Interviewer: What surface of the target does the binder cover?

Designer: The target is ribosome-binding factor A, from the Terrabacteria group, a protein that helps bacteria mature their small ribosomal subunit. The binder is an antibody Fv, a heavy and a light variable domain, and it sits over a loop with helix residues on either side. That loop is rich in acidic residues, with a proline, a valine and an arginine among them.

Interviewer: Here are the sequences, numbered sequentially along each chain.
Target: MPKSYRKERLNELFWQEINSIVLYELSDPRVVDVGVTTVNVAPDLATARVFITPLYSDVDIKSVLKGLNAAQGYIRSQLARRIKIRHIPELVFKIDNIYLEAQRVDAILDALPSTDQTLSPEGEEGSIRV
Starting design: VH: EVQLVESGGGLVQPGGSLRLSCAASGFTISSYYIHWVRQAPGKGLEWVAAIYTRRGATYYADSVKGRFTISADTSKNTAYLQMNSLRAEDTAVYYCSRSDKYSGIDVWGQGTLVTVSS VL: DIQMTQSPSSLSASVGDRVTITCRASQDIDDVLAWYQQKPGKAPKLLIYSADTLQSGVPSRFSGSRSGTDFTLTISSLQPEDFATYYCQQYFVFPFTFGQGTKVEIK

Predicted starting complex, target first:
Amino acid sequence: MPKSYRKERLNELFWQEINSIVLYELSDPRVVDVGVTTVNVAPDLATARVFITPLYSDVDIKSVLKGLNAAQGYIRSQLARRIKIRHIPELVFKIDNIYLEAQRVDAILDALPSTDQTLSPEGEEGSIRV
Amino acid sequence: EVQLVESGGGLVQPGGSLRLSCAASGFTISSYYIHWVRQAPGKGLEWVAAIYTRRGATYYADSVKGRFTISADTSKNTAYLQMNSLRAEDTAVYYCSRSDKYSGIDVWGQGTLVTVSS
Amino acid sequence: DIQMTQSPSSLSASVGDRVTITCRASQDIDDVLAWYQQKPGKAPKLLIYSADTLQSGVPSRFSGSRSGTDFTLTISSLQPEDFATYYCQQYFVFPFTFGQGTKVEIK
């Protein structure tokens, strides 16, 4: 179905951009070490459900949603620069269920930049590959 | 006691290079952002760079992108700032610092002076 | 980038005075703002984080408040050890940005 194909492409695009913003642009301590597992954009583009998972066991889940909601304006502003659609949906953040969490966390961690991209050469400067 | 100690500052000519070190004790750097913040003589504070080793993420101020590189060696609990193509306006005291999940920059080193002068 | 505009750049005050320093963010940063104190020749010291929460060991005469994108540091009764330069700083998004500082001097 052409409609469902376009929805899947839009969900993936939003996922890529929102996950990038959350991981690499936000510095609010409440949202450190969280990732976006899936995005579901409503057909009318009024809302997008954004499912969030902690990447580590020490993440304070209560503060995550508060921090993400505080960042909604910033995230939507950045999306408007990156995704050419007439209206950026309101973001509705939800904590992802744990049932599939391990696979999704692994996928998010695999998408993070390698420590090889930092200037921590072998020898005296050490390495951050750990 | 939580502590950060900077070293490696000194006098260097324009276009030169210098590497700063920041040794951490009393905590493990892998769970924190480690920052470099500089202050030119008589001027205010300017954030320079950050590293978060847990995710391998690095961040730079526009004024230093392409010239400075932040790195870390978690086995030595030490962060570094490699400064290349130095300019007179890079003259400052460079502070190493950290931030955690609950506050801004809660621990600062004593600073190390970098002077870029011919 | 988020600009932090701090005022005044300097002020003169006497011991016991109430001192107010303001800082405005160029866009919404929620309460993700810190205040620092710096004395000559020393590293900055965190006073307040999350706009209004005192760091451990900071005297209760220091307080912070927020109204929208306007933030205020107040010293209720200035003490001799409070003569210093004060900075606000947003940590909502990278790059971190500081206000230009407010020097508090003896009248």
């Amino acid at each position: 179905m052409p409609k469902s194909y376009r929805k899947e492409r839009l969900n993936e695009l939003f996922w890529q951009e929102i996950n990038s913003i959350v991981l690499y642009e936000l510095s609010d301590p409440r949202v450190v070490d969280v990732g976006v597992t899936t995005v579901n954009v409503a057909p009318d583009l009024a809302t997008a459900r954004v499912f969030i998972t902690p990447l580590y066991s020490d993440v304070d889940i209560k503060s995550v949603l508060k921090g993400l909601n505080a960042a909604q304006g910033y995230i939507r502003s950045q999306l408007a620069r990156r995704i050419k659609i007439r209206h950026i949906p309101e973001l509705v953040f939800k904590i992802d269920n744990i049932y599939l969490e391990a696979q999704r966390v692994d996928a998010i961690l695999d998408a993070l930049p390698s420590t090889d991209q930092t200037l921590s050469p072998e020898g005296e400067e050490g390495s951050i590959r750990v | 006691e939580v502590q950060l100690v900077e070293s490696g500052g000194g006098l260097v000519q324009p276009g030169g290079s210098l590497r700063l070190s920041c040794a951490a004790s009393g905590f493990t750097i892998s769970s924190y952002y480690i920052h470099w913040v500089r202050q030119a003589p008589g001027k205010g504070l300017e954030w320079v760079a950050a590293i978060y080793t847990r995710r391998g993420a690095t961040y730079y101020a526009d004024s230093v992108k392409g010239r400075f590189t932040i790195s870390a060696d978690t086995s030595k609990n030490t962060a570094y700032l490699q400064m290349n193509s130095l300019r007179a306006e890079d003259t400052a005291v460079y502070y190493c610092s950290r931030s955690d999940k609950y506050s801004g920059i809660d621990v600062w080193g004593q600073g190390t002076l970098v002077t870029v002068s011919s | 980038d988020i600009q932090m505009t701090q005022s005044p750049s300097s002020l003169s005050a006497s011991v016991g005075d109430r001192v107010t320093i303001t800082c405005r963010a160029s866009q919404d940063i929620d309460d993700v703002l810190a205040w620092y104190q710096q004395k000559p020749g020393k590293a900055p010291k965190l006073l307040i984080y999350s706009a209004d929460t005192l760091q451990s060991g900071v005297p209760s005469r220091f307080s912070g408040s927020r109204s929208g994108t306007d933030f205020t540091l107040t010293i209720s009764s200035l003490q001799p050890e409070d003569f210093a330069t004060y900075y606000c700083q947003q940590y909502f998004v990278f790059p971190f940005t500081f206000g230009q500082g407010t020097k508090v001097e003896i009248k």
I'll write H: and L: for the binder's chains. How solid is the evidence?

Designer: Every structure and every outcome we discuss is computed, not measured at a bench. In the starting model, H:Arg54 and H:Lys101 pair with the target's acids, Asp33 and Asp58, while H:Tyr33 and H:Tyr52 lie on its Val32. The light chain's CDR-L3 runs along target residues Glu25 to Pro29, largely through backbone hydrogen bonds. This design is our first baseline.

Interviewer: Trial 1 puts valine in place of L:Asp30, in CDR-L1. Will it let the binder engage the target more strongly?

Designer: No, far less strongly, by prediction. L:Asp30 forms a salt bridge with the target's Arg30 and touches Ala70. Valine keeps the Ala70 contact but has no charge to offer the arginine, which is probably the main cost. The baseline stays.

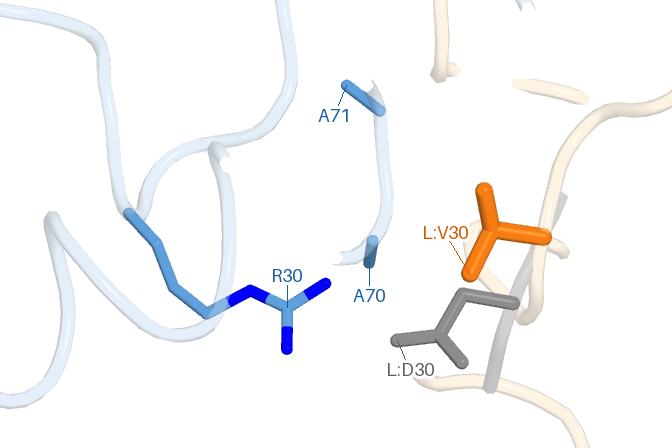
Valine in place of L:Asp30, with the target's Arg30, Ala70 and Ala71; the old side chain is gray, the new one orange and the target's residues blue. Here and below, any dashes link polar atoms that lie close in one sampled model; the text follows the consensus of the predictions, so the two can differ.

Interviewer: Trial 2 has two mutations: arginine in place of H:Lys101, in CDR-H3, and isoleucine in place of L:Val93, in CDR-L3. Claim: this variant is a better predicted binder than the baseline. Agree or disagree?

Designer: Disagree; it is predicted to bind worse. On paper the arginine does well: it keeps the lysine's salt bridge with the target's Asp58 and adds one with Asp33. The isoleucine keeps only a contact with Ser27, where the valine also reaches Leu26 and Tyr74. The whole pose changes, though, and the mutations came together, so neither can be blamed alone. The baseline stays.

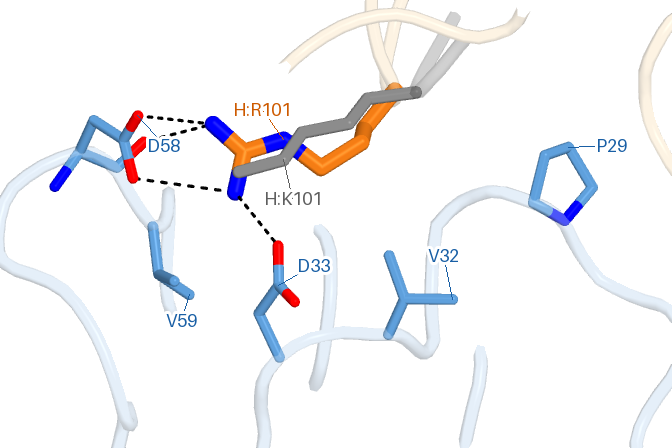
Arginine in place of H:Lys101, with the target's Pro29, Val32, Asp33, Asp58 and Val59.

Interviewer: Trial 3 puts phenylalanine in place of L:Val32, in CDR-L1. Does that leave predicted binding unchanged?

Designer: No, it goes down, and by a lot. L:Val32 is a small side chain resting on the target's Asp28. With phenylalanine the model can't settle on a trustworthy arrangement, so there are no new contacts to read. My inference is that the larger ring is too bulky here. The baseline stays.

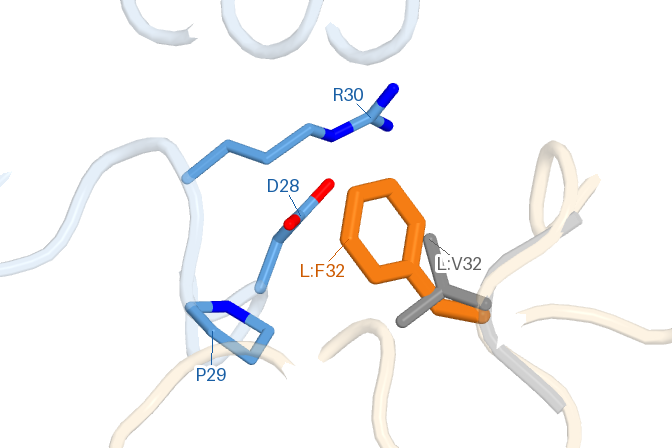
Phenylalanine in place of L:Val32, laid onto the earlier design's pose, with the target's Asp28, Pro29 and Arg30.

Interviewer: Trial 4 puts valine in place of H:Tyr33, in CDR-H1. Does it help or hurt?

Designer: It hurts, badly, in the predictions. H:Tyr33 lays its ring against the target's Val32. Valine is smaller and has no ring, so it likely can't cover that surface as well. Again no reliable pose emerges, so the details remain unknown. The baseline stays.

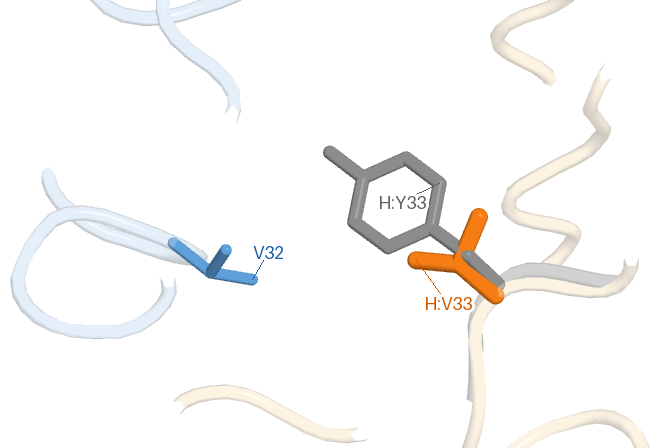
Valine in place of H:Tyr33, laid onto the earlier design's pose, with the target's Val32.

Interviewer: Trial 5 pairs leucine in place of H:Ala57, in CDR-H2, with isoleucine in place of L:Val93. Will the pair let the binder engage the target more strongly?

Designer: Yes, more strongly, by prediction. The direct contacts don't show why: H:Ala57 touches the target's Tyr24, while the leucine only grazes Val32, and the isoleucine touches Ser27 alone. The binder shifts, however, and H:Tyr33 gains Pro29 while H:Lys101 gains Val32. Greasier side chains may favor the new pose, but the pair can't be split. Both mutations carry forward into a new baseline.

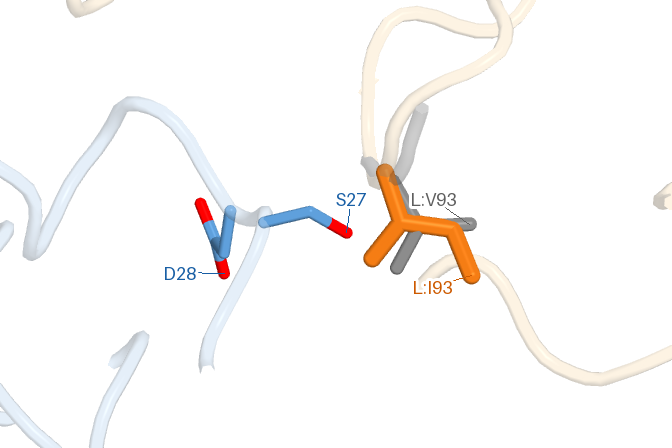
Isoleucine in place of L:Val93, with the old binder laid onto the new pose, beside the target's Ser27 and Asp28.

Interviewer: Trial 6 puts tyrosine in place of L:Phe94, in CDR-L3. Claim: it is a better predicted binder than the baseline. Agree or disagree?

Designer: Disagree; it is predicted to bind worse. L:Phe94 covers the target's Ser27 and Pro29, and its backbone hydrogen-bonds with that of Ser27. Tyrosine keeps only the Ser27 packing. The added hydroxyl is polar, and it may sit poorly where a plain ring suffices. The baseline stays.

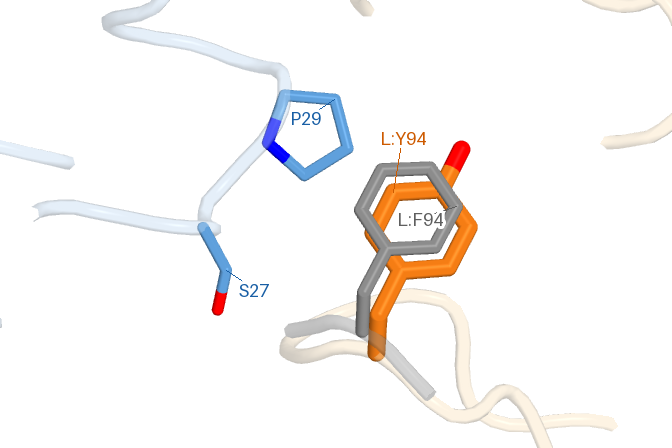
Tyrosine in place of L:Phe94, with the target's Ser27 and Pro29.

Interviewer: Trial 7 puts methionine in place of H:Arg55, in CDR-H2. Does that leave predicted binding unchanged?

Designer: No, it goes down sharply. H:Arg55 hydrogen-bonds to the target's backbone at Leu23 and Val32. Methionine makes neither bond and rests on Asp33 and Leu112 instead, as the pose shifts. A likely reason is that a greasy side chain replaces a polar one beside an acid. The baseline stays.

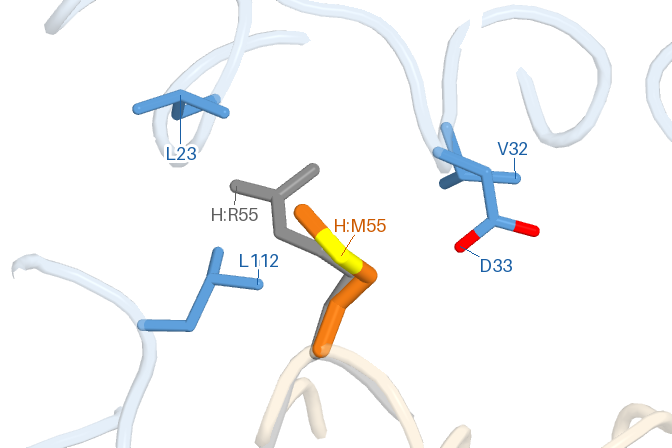
Methionine in place of H:Arg55, with the old binder laid onto the new pose, beside the target's Leu23, Val32, Asp33 and Leu112.

Interviewer: Trial 8 combines aspartate in place of H:Tyr102, in CDR-H3, with histidine in place of L:Phe92, in CDR-L3. Does the pair help or hurt?

Designer: It hurts, by a wide margin, in the predictions. H:Tyr102 packs on the target's Arg30, Asp60 and Ser63. The aspartate bonds to Ser63 but sits near Asp60, and two negative charges repel, a plausible part of the loss. L:Phe92 packs on Arg30 and Ala70; the histidine swaps that for hydrogen bonds to Asp28 and Arg30. The two effects can't be separated. The baseline stays.

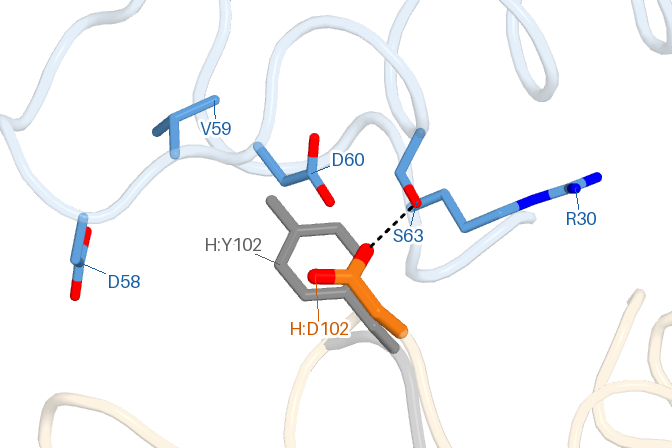
Aspartate in place of H:Tyr102, with the target's Arg30, Asp58, Val59, Asp60 and Ser63.

Interviewer: Trial 9 puts serine in place of H:Arg54, in CDR-H2. Will it let the binder engage the target more strongly?

Designer: No, far less strongly, by prediction. H:Arg54 makes salt bridges with the target's Asp33 and Asp58 and lies on Tyr56. The serine holds no steady contact at all. Losing a positive charge between two acids is the probable reason. The baseline stays.

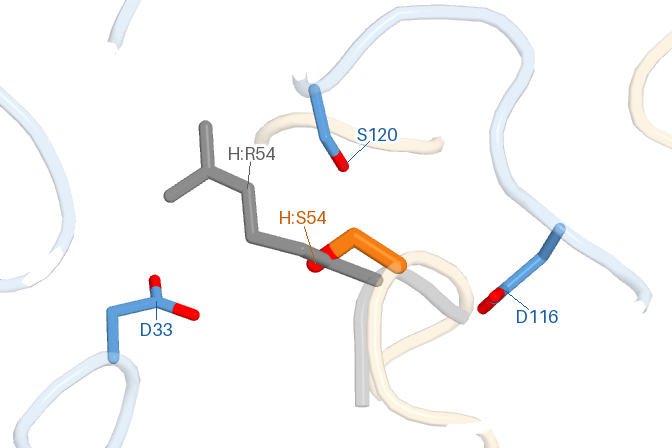
Serine in place of H:Arg54, with the old binder laid onto the new pose, beside the target's Asp33, Asp116 and Ser120.

Interviewer: Trial 10 joins leucine in place of H:Tyr52, in CDR-H2, with isoleucine in place of L:Phe92. Claim: the variant is a better predicted binder than the baseline. Agree or disagree?

Designer: Disagree; it is predicted to bind far worse. H:Tyr52 packs on the target's Val32 and Asp33 and hydrogen-bonds to Asp33, which leucine can't do. L:Phe92 covers Arg30 and Ala70. Two aromatic rings go at once and no dependable pose results, so the loss can't be divided between them. The baseline stays.

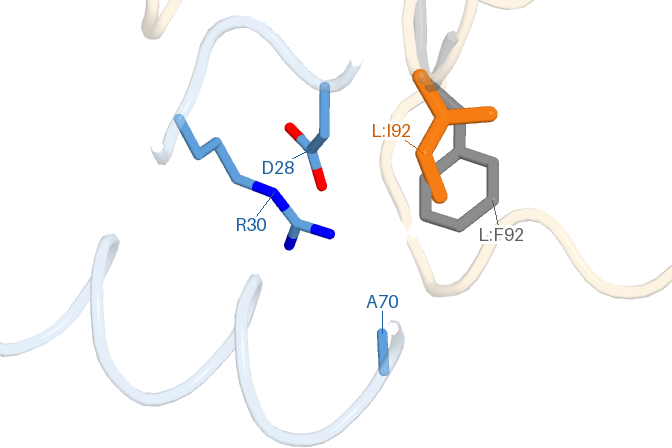
Isoleucine in place of L:Phe92, laid onto the earlier design's pose, with the target's Asp28, Arg30 and Ala70.

Interviewer: Trial 11 puts leucine in place of L:Tyr91, in CDR-L3. Does that leave predicted binding unchanged?

Designer: No, it goes down. The contacts don't really explain it: tyrosine and leucine alike only brush the target's Pro29. Nearby, L:Phe94 loses its backbone bond with Ser27, yet L:Asp31 gains a salt bridge with Arg30. The baseline stays.

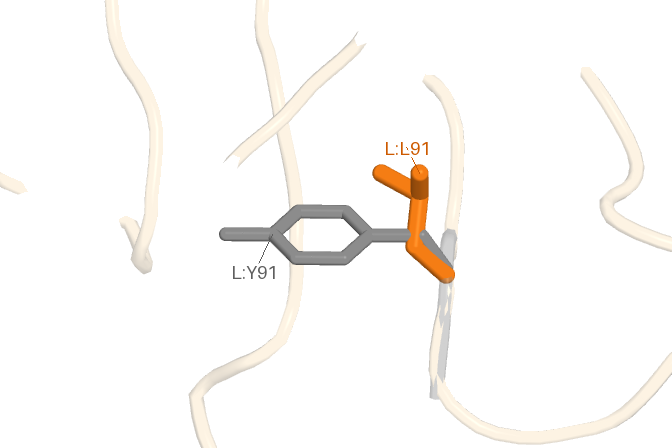
Leucine in place of L:Tyr91, with the old binder laid onto the new pose and no target residue drawn.

Interviewer: Trial 12 puts arginine in place of H:Lys101, this time alone. Does it help or hurt?

Designer: It hurts, heavily, in the predictions. Both side chains are positive, and both make salt bridges with the target's Asp33 and Asp58, so charge isn't the issue. Arginine is larger, and the pose shifts around it, so size is my best guess. The baseline stays.

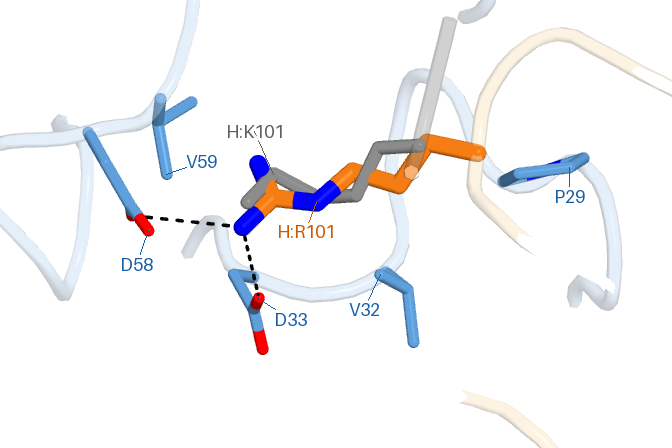
Arginine in place of H:Lys101, with the target's Pro29, Val32, Asp33, Asp58 and Val59.

Interviewer: Trial 13 puts leucine in place of L:Phe96, in CDR-L3. Will it let the binder engage the target more strongly?

Designer: Yes, more strongly, by prediction. Local contacts don't account for it: L:Phe96 packs on the target's Pro29, while the leucine merely grazes Ser27. The binder adopts a different pose, and perhaps the smaller side chain permits that. The leucine carries forward into the baseline.

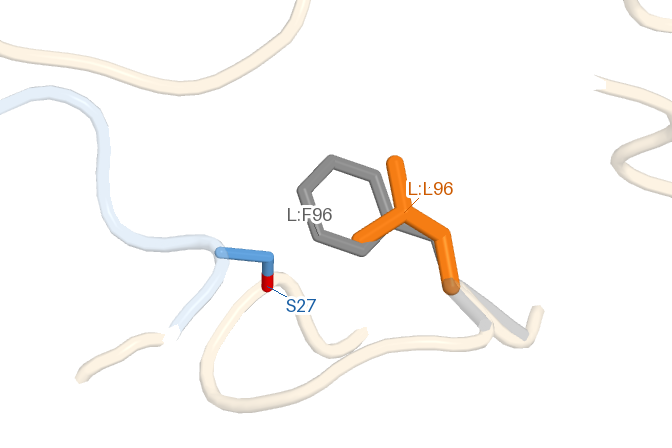
Leucine in place of L:Phe96, with the old binder laid onto the new pose, beside the target's Ser27.

Interviewer: Trial 14 puts asparagine in place of H:Arg55. Claim: it is a better predicted binder than the baseline. Agree or disagree?

Designer: Agree, it is predicted to bind better. The arginine's hydrogen bonds to the backbone of Leu23 and Val32 disappear, and asparagine scarcely meets Leu23. So those bonds can't be what decides this position. Asparagine is polar but smaller, which may let neighbors close in: H:Leu57 now packs on Leu23, H:Tyr33 on Pro29 and H:Arg54 on Asp33. The asparagine carries forward into the baseline.

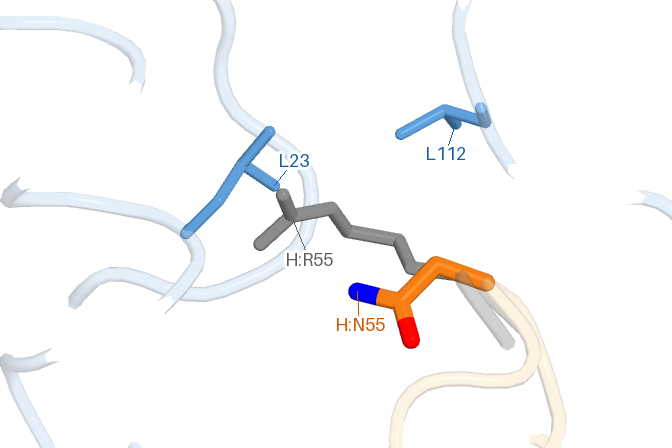
Asparagine in place of H:Arg55, with the old binder laid onto the new pose, beside the target's Leu23 and Leu112.

Interviewer: Trial 15 pairs histidine in place of H:Thr53, in CDR-H2, with tyrosine in place of L:Ile93. Does the pair leave predicted binding unchanged?

Designer: No, it goes down, by a large step. H:Thr53 has no steady contact, and the histidine just reaches the target's Thr115. The tyrosine keeps the isoleucine's contacts with Leu26 and Tyr74 but drops Glu25. As the pose shifts, H:Tyr33 and H:Ser99 both come off Pro29. Added bulk may drive that, though which mutation matters is unresolved. The baseline stays.

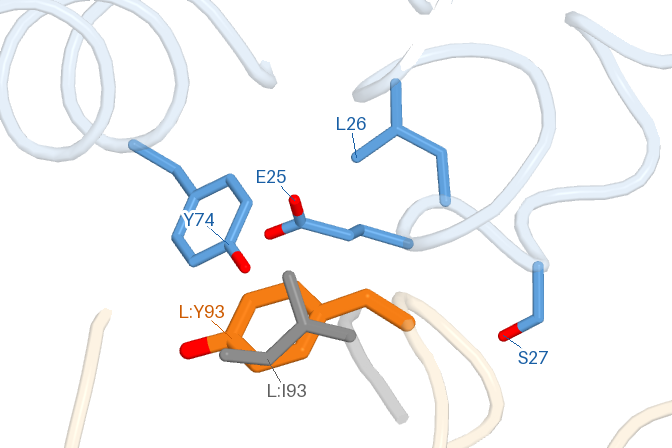
Tyrosine in place of L:Ile93, with the target's Glu25, Leu26, Ser27 and Tyr74.

Interviewer: Trial 16 puts tyrosine in place of H:Arg54 and arginine in place of H:Asn55. Does the pair help or hurt?

Designer: It hurts, greatly, in the predictions. The tyrosine still packs on the target's Tyr56 but gives up the salt bridges with Asp33 and Asp58. The arginine next door bonds to the backbone of Val32 and reaches Leu55, without re-forming those bridges. The lost charge pairs are a likely factor, though the two mutations are tested only together. The baseline stays.

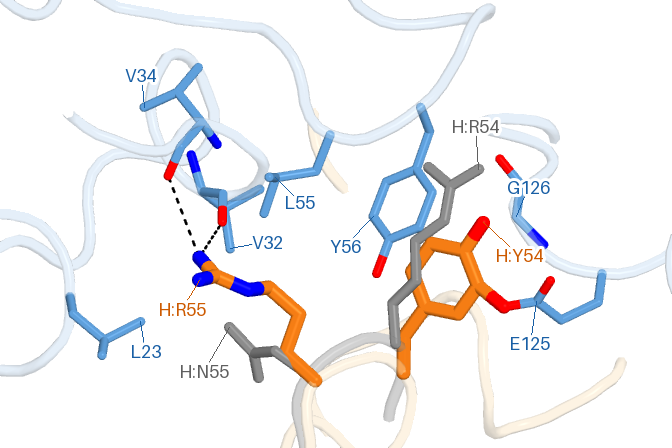
Tyrosine in place of H:Arg54 and arginine in place of H:Asn55, with the target's Leu23, Val32, Val34, Leu55, Tyr56, Glu125 and Gly126.

Interviewer: Which design is the overall best, then?

Designer: The baseline from trial 14, predicted to bind far better than the start. It carries H:Leu57, L:Ile93, L:Leu96 and H:Asn55.
Final design: VH: EVQLVESGGGLVQPGGSLRLSCAASGFTISSYYIHWVRQAPGKGLEWVAAIYTRNGLTYYADSVKGRFTISADTSKNTAYLQMNSLRAEDTAVYYCSRSDKYSGIDVWGQGTLVTVSS VL: DIQMTQSPSSLSASVGDRVTITCRASQDIDDVLAWYQQKPGKAPKLLIYSADTLQSGVPSRFSGSRSGTDFTLTISSLQPEDFATYYCQQYFIFPLTFGQGTKVEIK

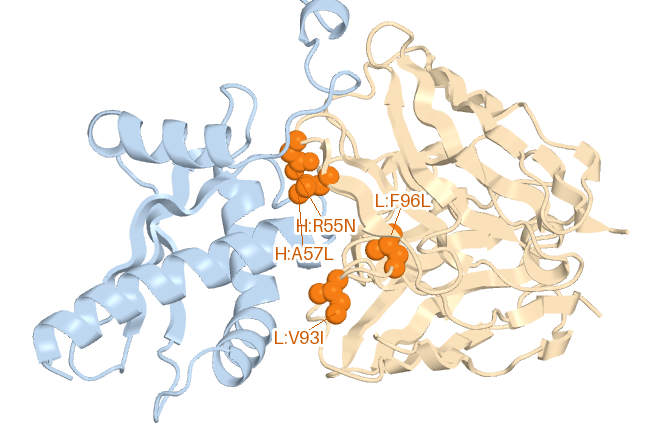
The whole final complex, target pale blue and binder pale orange, with the side chains that differ from the start as orange spheres.

Interviewer: What does this target want from a binder?

Designer: The predictions favor positive charge facing the target's Asp33 and Asp58. Keep arginine at H:54, where serine alone fails, and lysine at H:101, where the larger arginine fails alone. They favor a negative charge at L:30, near the target's Arg30; in the final model L:Asp31 makes that salt bridge. An aromatic ring belongs at H:33, over Val32 and Pro29, and phenylalanine suits L:94 better than tyrosine does. L:91 prefers tyrosine to leucine, for reasons the contacts leave open.

Small matters too: valine at L:32 rather than phenylalanine, leucine at L:96, and at H:55 a compact polar asparagine, not a greasy methionine. Leucine at H:57 and isoleucine at L:93 are favored as a pair, with their shares unknown. The aromatics at H:52, H:102 and L:92 look worth keeping, but they were only changed in combinations, so hold that more loosely. Above all, avoid stripping charge from H:54 or adding bulk at L:32 and H:101.